# A three-helix minibinder against a Deinococcus DIP1984 family protein

The starting design is a 65-residue minibinder: GEEATREAADAFQDVWDMIDDANTAEDQKAALRNLISRLRKVLAKTGDPVVLNMLEGAERVYGKI

Its target is a DIP1984 family protein from Deinococcus, possibly a single domain of it: MILAEALIRRKEFKTRIADLQRRLQSVLVVQEGDTPFENPQELLTLLGDMLGEYQALIAAIHRTNLIARLPDGRSLTEAIVARDILDERMAILRGLADQAGRVSERIAHSELRYVPQVDVAELRRTVDRCAQERRRLDVQIQATNWRVDLVAASVQ

Co-folded model of the target and the binder:
């Protein structure tokens, strides 16, 4: 299967497991003399099988992420980490630029001045460059997700 | 260009958001139709072979769902 299909199936497994958990909760304990609507032992067996399939799928996705390569030679894992760090850098620098910008605006009302110790305009330009790089990297990640096949769980 | 890169990135973000909210196979198919339509538009503007490969992959997944 294509890696992107495996990612869709991983999300679907989360929904199916949550549904099975709700069904178990409804039959786990009943009043004395009542019979549960479904057999809880059968549902527990199904849950074990489903979790086993989910585990195998997650492992295959991680293996594929380590093997698949972007055009620049990075693994998909490395590229995803780089994208995550760009997101973190943008969030931090955006917050700092907003804080420093507000301090500059407040100066007009005080005899004591608050003075930015950083170039706020440069911080905002850096955030914009990170956003541009994040979009380029994300397209390369997706180009890989929708091209490569999921790696088999084991090699004999 | 930058506009085509933004359009592709937005299309992928939107498809994954739609997949996160999907409850049925029909919901997943609707998400993939949206992605395919938007990638075709980007391909028509750019002729980019990378966009063509992504589009072919999306069409394969659509046929399996």
């Amino acid at each position: 299967m294509i890696l992107a299909e495996a990612l869709i199936r991983r999300k679907e497994f989360k929904t199916r497991i949550a549904d099975l958990q709700r069904r178990l909760q409804s039959v786990l304990v009943v009043q004395e003399g009542d019979t549960p609507f479904e057999n809880p032992q059968e549902l527990l067996t199904l849950l074990g099988d489903m979790l086993g399939e989910y585990q195998a799928l997650i492992a295959a996705i991680h293996r594929t992420n380590l093997i698949a390569r972007l055009p620049d030679g990075r693994s998909l894992t490395e590229a995803i980490v780089a994208r995550d760090i760009l997101d973190e850098r943008m969030a931090i620098l955006r917050g700092l630029a907003d804080q420093a910008g507000r301090v500059s605006e407040r100066i007009a009302h005080s005899e004591l001045r608050y003075v930015p110790q950083v170039d706020v305009a440069e911080l905002r330009r850096t955030v914009d460059r990170c956003a541009q790089e994040r979009r380029r990297l994300d397209v390369q990640i997706q180009a890989t997700n929708w091209r490569v096949d999921l790696v088999a769980a084991s090699v004999q | 260009g930058e506009e085509a890169t933004r359009e592709a990135a937005d299309a992928f973000q939107d498809v994954w958001d739609m997949i996160d909210d999907a409850n049925t196979a029909e919901d997943q198919k609707a998400a993939l139709r949206n992605l395919i339509s938007r990638l075709r538009k980007v391909l028509a503007k750019t002729g980019d072979p990378v966009v063509l490969n992504m589009l072919e992959g999306a069409e394969r997944v659509y046929g399996k769902i």

Binder helix 1 runs from target Q132, R135 and R136, past target Q142, to target L7, I8 and K11. Helix 3 reaches target I2, E5 and A143, and all three binder helices meet target W146. Every structure and every change in binding described here comes from computation, not measurement.

Each variant is built on, and compared with, the best design so far, called the working design. Residues belong to the binder unless marked as the target's.

## Helix 1 and the surface around target W146

R6→E replaces an arginine that lies against target R135, positive beside positive. Relative to the starting design, the edit weakens the predicted association. E6 forms a salt bridge with target R135, which looks favorable, so the contacts do not explain the loss.

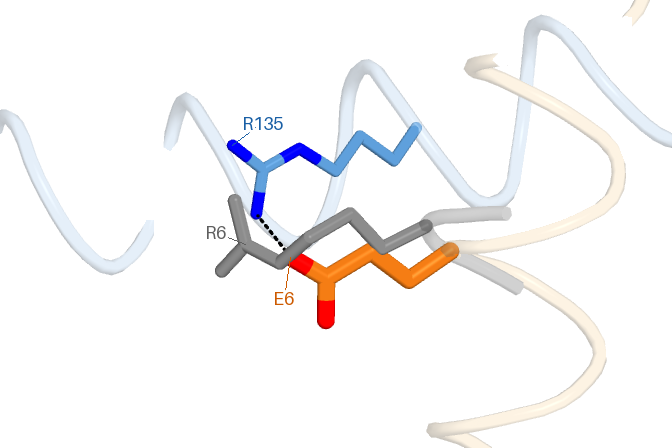
R6→E beside target R135, with the old side chain in gray, the new one in orange and the target in blue. Here and below, any dashes link polar atoms that lie close in one sampled model; the text goes by what most predictions agree on, which may be fewer bonds.

L35→F enlarges a helix 2 leucine that rests on target W146. Predicted binding is greatly diminished. F35 still meets the tryptophan, but F12 shifts from it to target V139, and K64 leaves target E5. The larger ring probably crowds its neighbors.

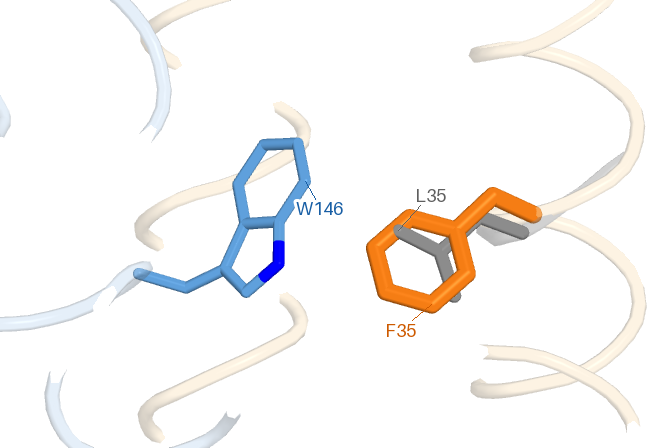
L35→F with target W146.

Consider M54→R with G57→S in helix 3, where M54 touches target A143 and G57 only grazes target I2 and W146. The pair badly hurts predicted binding, and the binder cannot be placed reliably. Added charge or bulk may suit this nonpolar patch poorly, but the two effects cannot be separated.

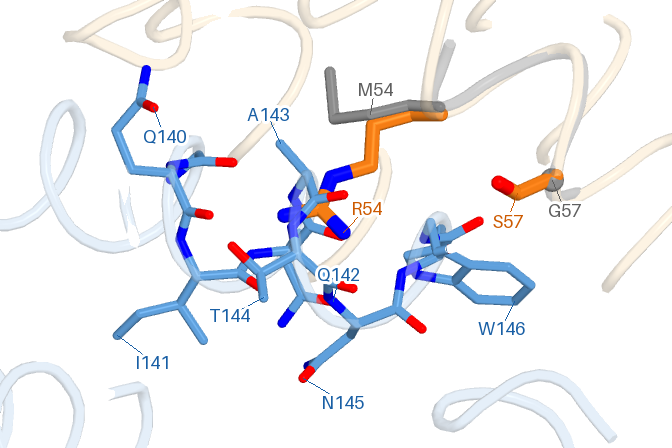
M54→R and G57→S laid onto the earlier design's pose, with target V139 through R147.

F12→V removes a helix 1 ring that contacts target Q142 and W146. With it, the binder is expected to grip far worse. No dependable binding arrangement emerges, perhaps because valine is too short to fill the space.

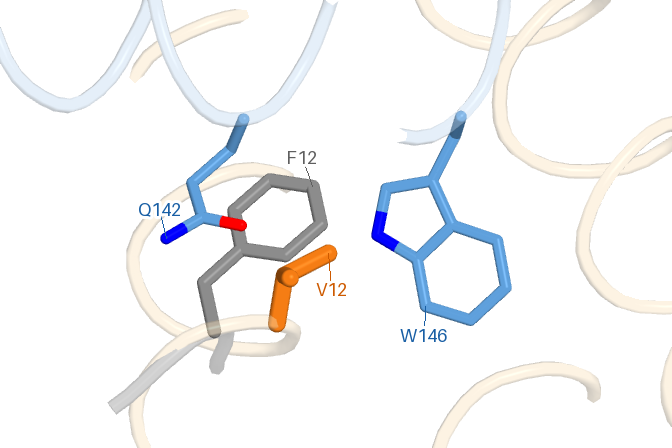
F12→V with target Q142 and W146.

I19→L and L32→Q alter an isoleucine on target I8 and K11 and a leucine on target W146. Together they sharply weaken the modelled association and leave the binder's position uncertain. A polar amide beside the tryptophan is a plausible cause, though the new shape at position 19 could also matter.

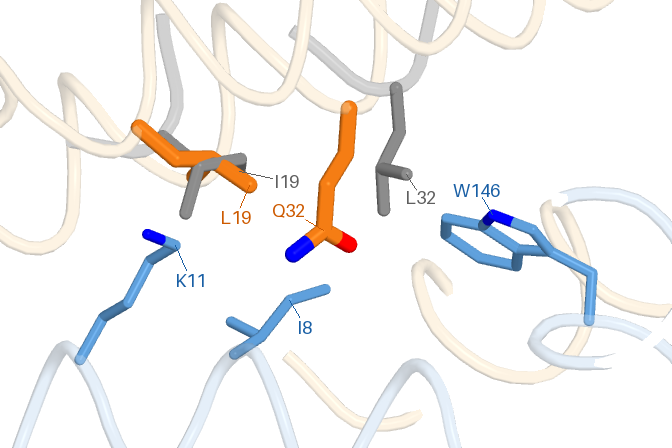
I19→L and L32→Q with target I8, K11 and W146.

W16→I replaces a helix 1 tryptophan that touches target L7, I8, K11 and W146 and hydrogen-bonds to target Q142. Computed binding falls steeply, with no well-defined complex. Isoleucine has neither the broad ring nor its hydrogen-bond donor, and either loss may contribute. The starting design remains the working design.

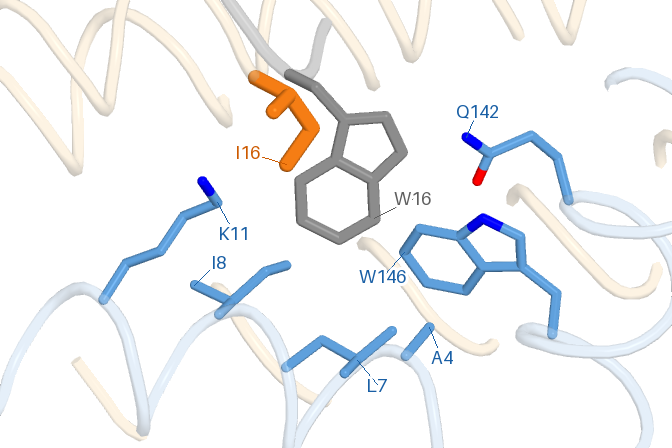
W16→I with target A4, L7, I8, K11, Q142 and W146.

## Along the target's N-terminal helix

Q28→E puts a charge on a helix 2 residue that only brushes target I8 and E12. This helps predicted binding, and the variant becomes the working design. E28 now sits against both residues, despite sharing a negative charge with target E12. Meanwhile W16 and D20 lose contact with target K11, including the D20 salt bridge. Closer packing may outweigh these costs, but the contacts give only a partial explanation.

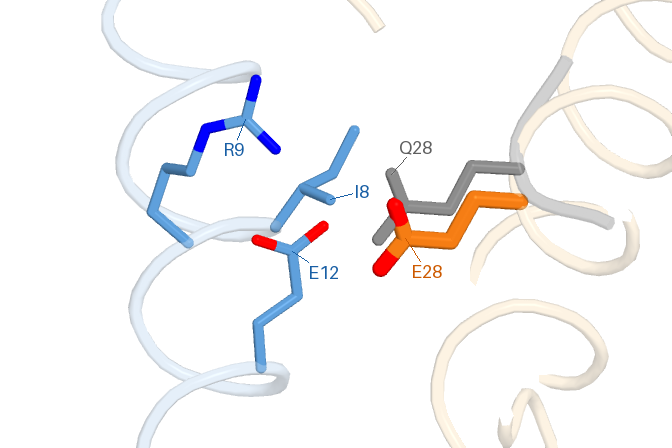
Q28→E with target I8, R9 and E12.

A22→T changes a loop alanine that makes a backbone hydrogen bond to target K11. The binder is predicted to grip much worse, and its placement becomes unreliable. A branched side chain may disfavor the loop's shape.

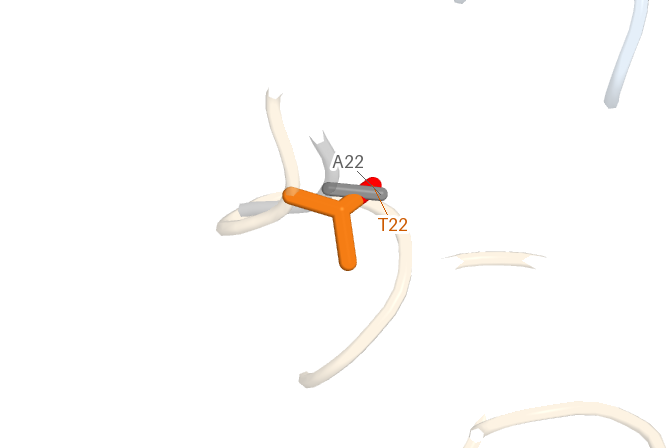
A22→T, with no target residue near enough to draw.

N53→L and V61→N both lie in helix 3, where N53 skims target W146 and V61 nestles against target I2, E5 and W146. Relative to the working design, they greatly weaken the predicted association, and no trustworthy pose remains. Losing the nonpolar valine is a likely reason, although neither edit is tested alone.

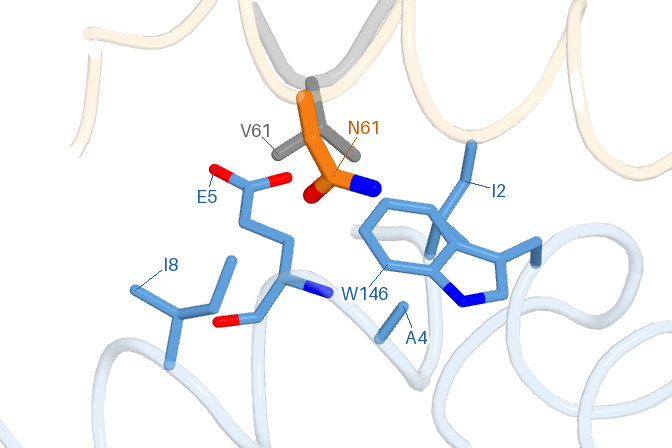
V61→N laid onto the earlier design's pose, with target I2, A4, E5, I8 and W146.

## Along the target helix from R135 to W146

R6→E is now made alongside E28, again replacing the arginine that leans on target R135. Predicted binding is diminished. E6 touches target R135, this time without a salt bridge, and the contacts still offer no clear cause.

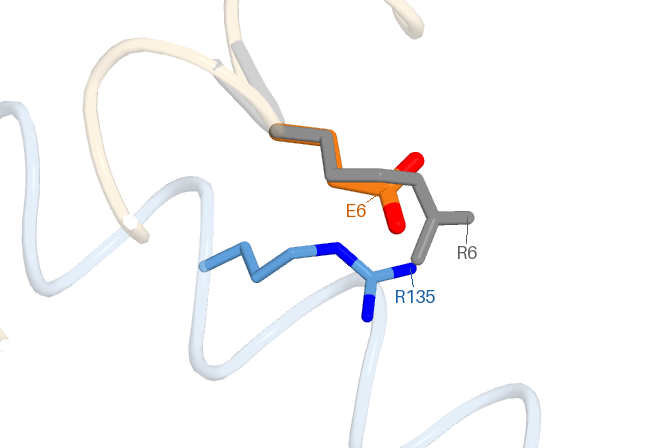
R6→E with target R135.

Take M54→P, at the methionine resting on target A143. It hurts modelled binding. P54 keeps that contact, so the cost may come from proline straining helix 3 or offering less nonpolar reach.

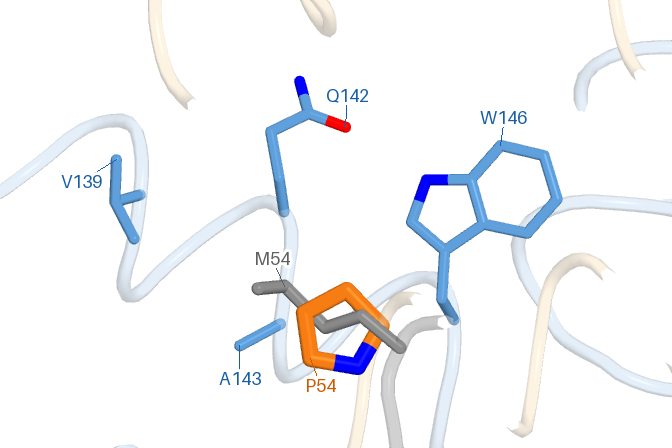
M54→P with target V139, Q142, A143 and W146.

F12→I puts a branched aliphatic side chain in place of the ring on target Q142 and W146. The expected grip is far worse. I12 keeps target Q142 but misses target W146. Elsewhere T5 gains target V139, while W16 loses target A4 and R60 loses target I2. As with valine, hydrophobicity alone seems unable to replace the ring's reach.

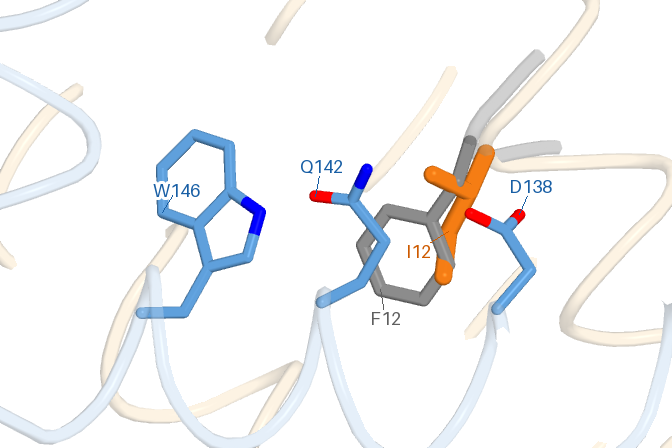
F12→I with target D138, Q142 and W146.

R6→Q swaps the arginine next to target R135 for a neutral amide. It strongly weakens the computed association. Q6 touches and hydrogen-bonds to target R135, and W16 loses target A4. Arginine thus beats both glutamate and glutamine here, for reasons the local contacts do not reveal.

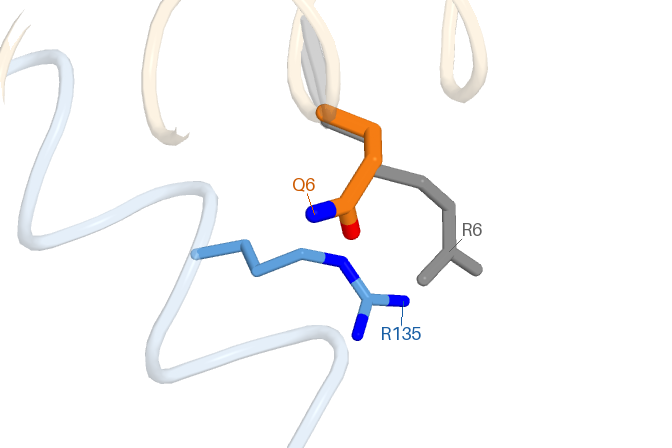
R6→Q with target R135.

## The charged edges and the aromatic center

E2→K reverses a charge that pairs with target R135 and R136, while E28→D shortens the side chain on target I8 and E12. Predicted binding is severely diminished, and the complex has no dependable geometry. Repulsion from the target arginines and lost reach at position 28 are both plausible, and this variant cannot distinguish them.

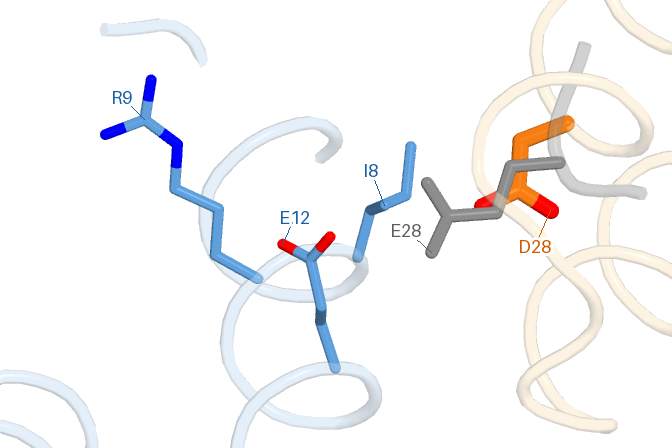
E28→D with target I8, R9 and E12.

Next, consider V15→F with K64→D. V15 in helix 1 has no lasting target contact, and K64 in helix 3 forms a salt bridge with target E5. The pair helps predicted binding, and both edits join E28 in the working design. F15 reaches target I8 and W146, while D64 sits near the like charge of target E5. W16 gives up target A4 and W146, and R60 gives up target I2. The new aromatic packing may outweigh the lost salt bridge, but neither edit can be credited alone.

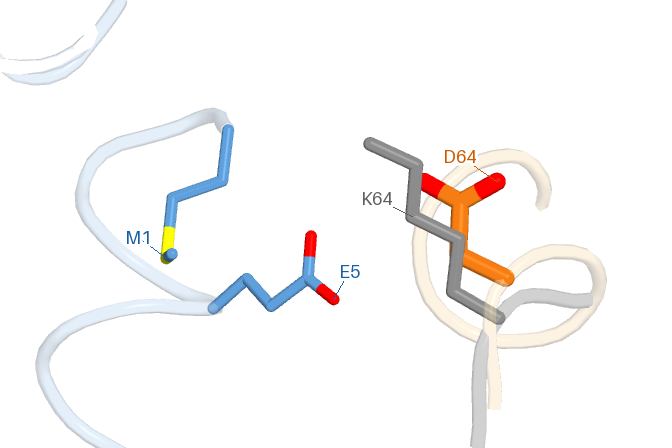
K64→D with target M1 and E5.

A9→M lengthens a helix 1 residue on target R135, and F12→G strips the ring from target Q142 and W146. With both, the binder is predicted to grip worse. M9 adds target D138, A8 gains target V139, W16 regains target A4, and V50 meets target Q140. However, G12 hardly reaches target Q142, and W16 loses its hydrogen bond there. The drop is smaller than for the other position 12 variants, possibly because F15 or the new contacts partly compensate.

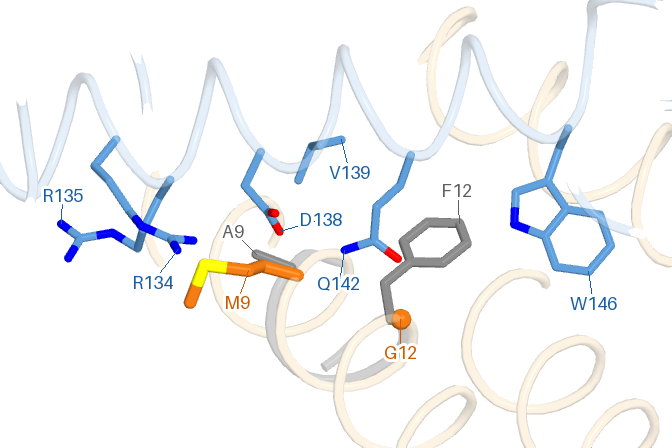
A9→M and F12→G with target R134, R135, D138, V139, Q142 and W146.

L35→E places an acid where leucine meets target W146. Relative to the working design, it greatly weakens the predicted association, and the binder finds no convincing position. Burying a charge in this nonpolar cluster is probably costly.

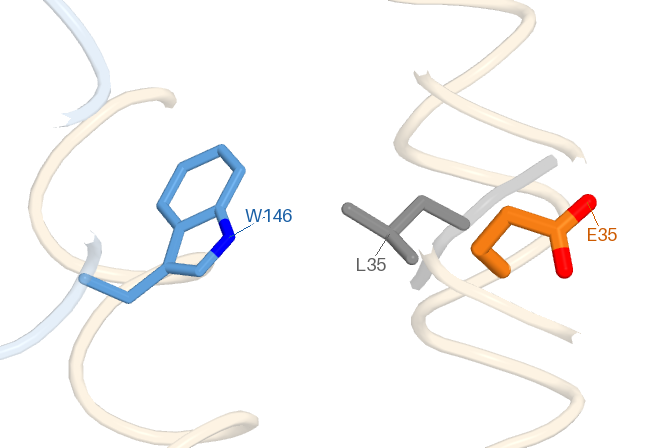
L35→E with target W146.

## The whole interface

The best design carries Q28→E, V15→F and K64→D: GEEATREAADAFQDFWDMIDDANTAEDEKAALRNLISRLRKVLAKTGDPVVLNMLEGAERVYGDI

It is predicted to bind far better than the starting design, and its interface is modelled with confidence. In this complex, E28 also forms a salt bridge with target R9, and I65 rests against that same arginine.

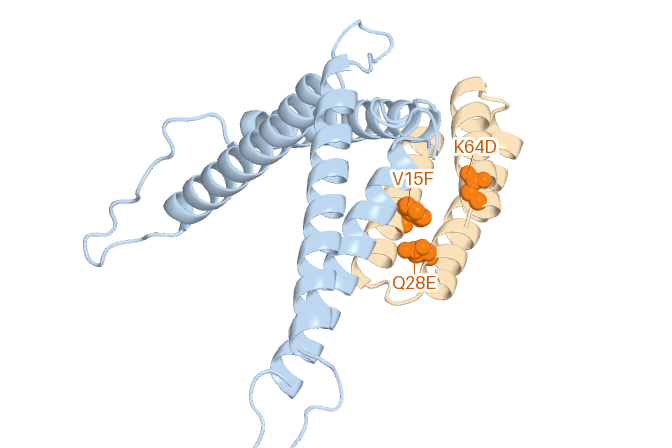
The whole final complex, with the target in pale blue, the binder in pale orange and the side chains changed by Q28→E, V15→F and K64→D as orange spheres.

## What this target wants from a binder

The predictions favor a closely fitted nonpolar surface around target W146 and I8. That means aromatic rings at F12 and W16, with W16 hydrogen-bonding to target Q142, and a medium-sized aliphatic side chain at L35. F15, I19, L32 and V61 extend this surface, though the evidence for each comes from paired edits. Nearby, methionine at position 54 suits target A143.

At the edges, the predictions favor glutamate at position 28 and arginine at position 6. They are also consistent with keeping E2 opposite target R135 and R136. Charge pairing alone is a poor guide, since R6, E28 and D64 all sit near like charges in the best design.

Edits to avoid, by the same predictions, are those that shrink F12 or W16, put a ring or an acid at position 35, or introduce threonine at loop position 22 or proline at position 54. Polar replacements elsewhere around target W146 also look unfavorable.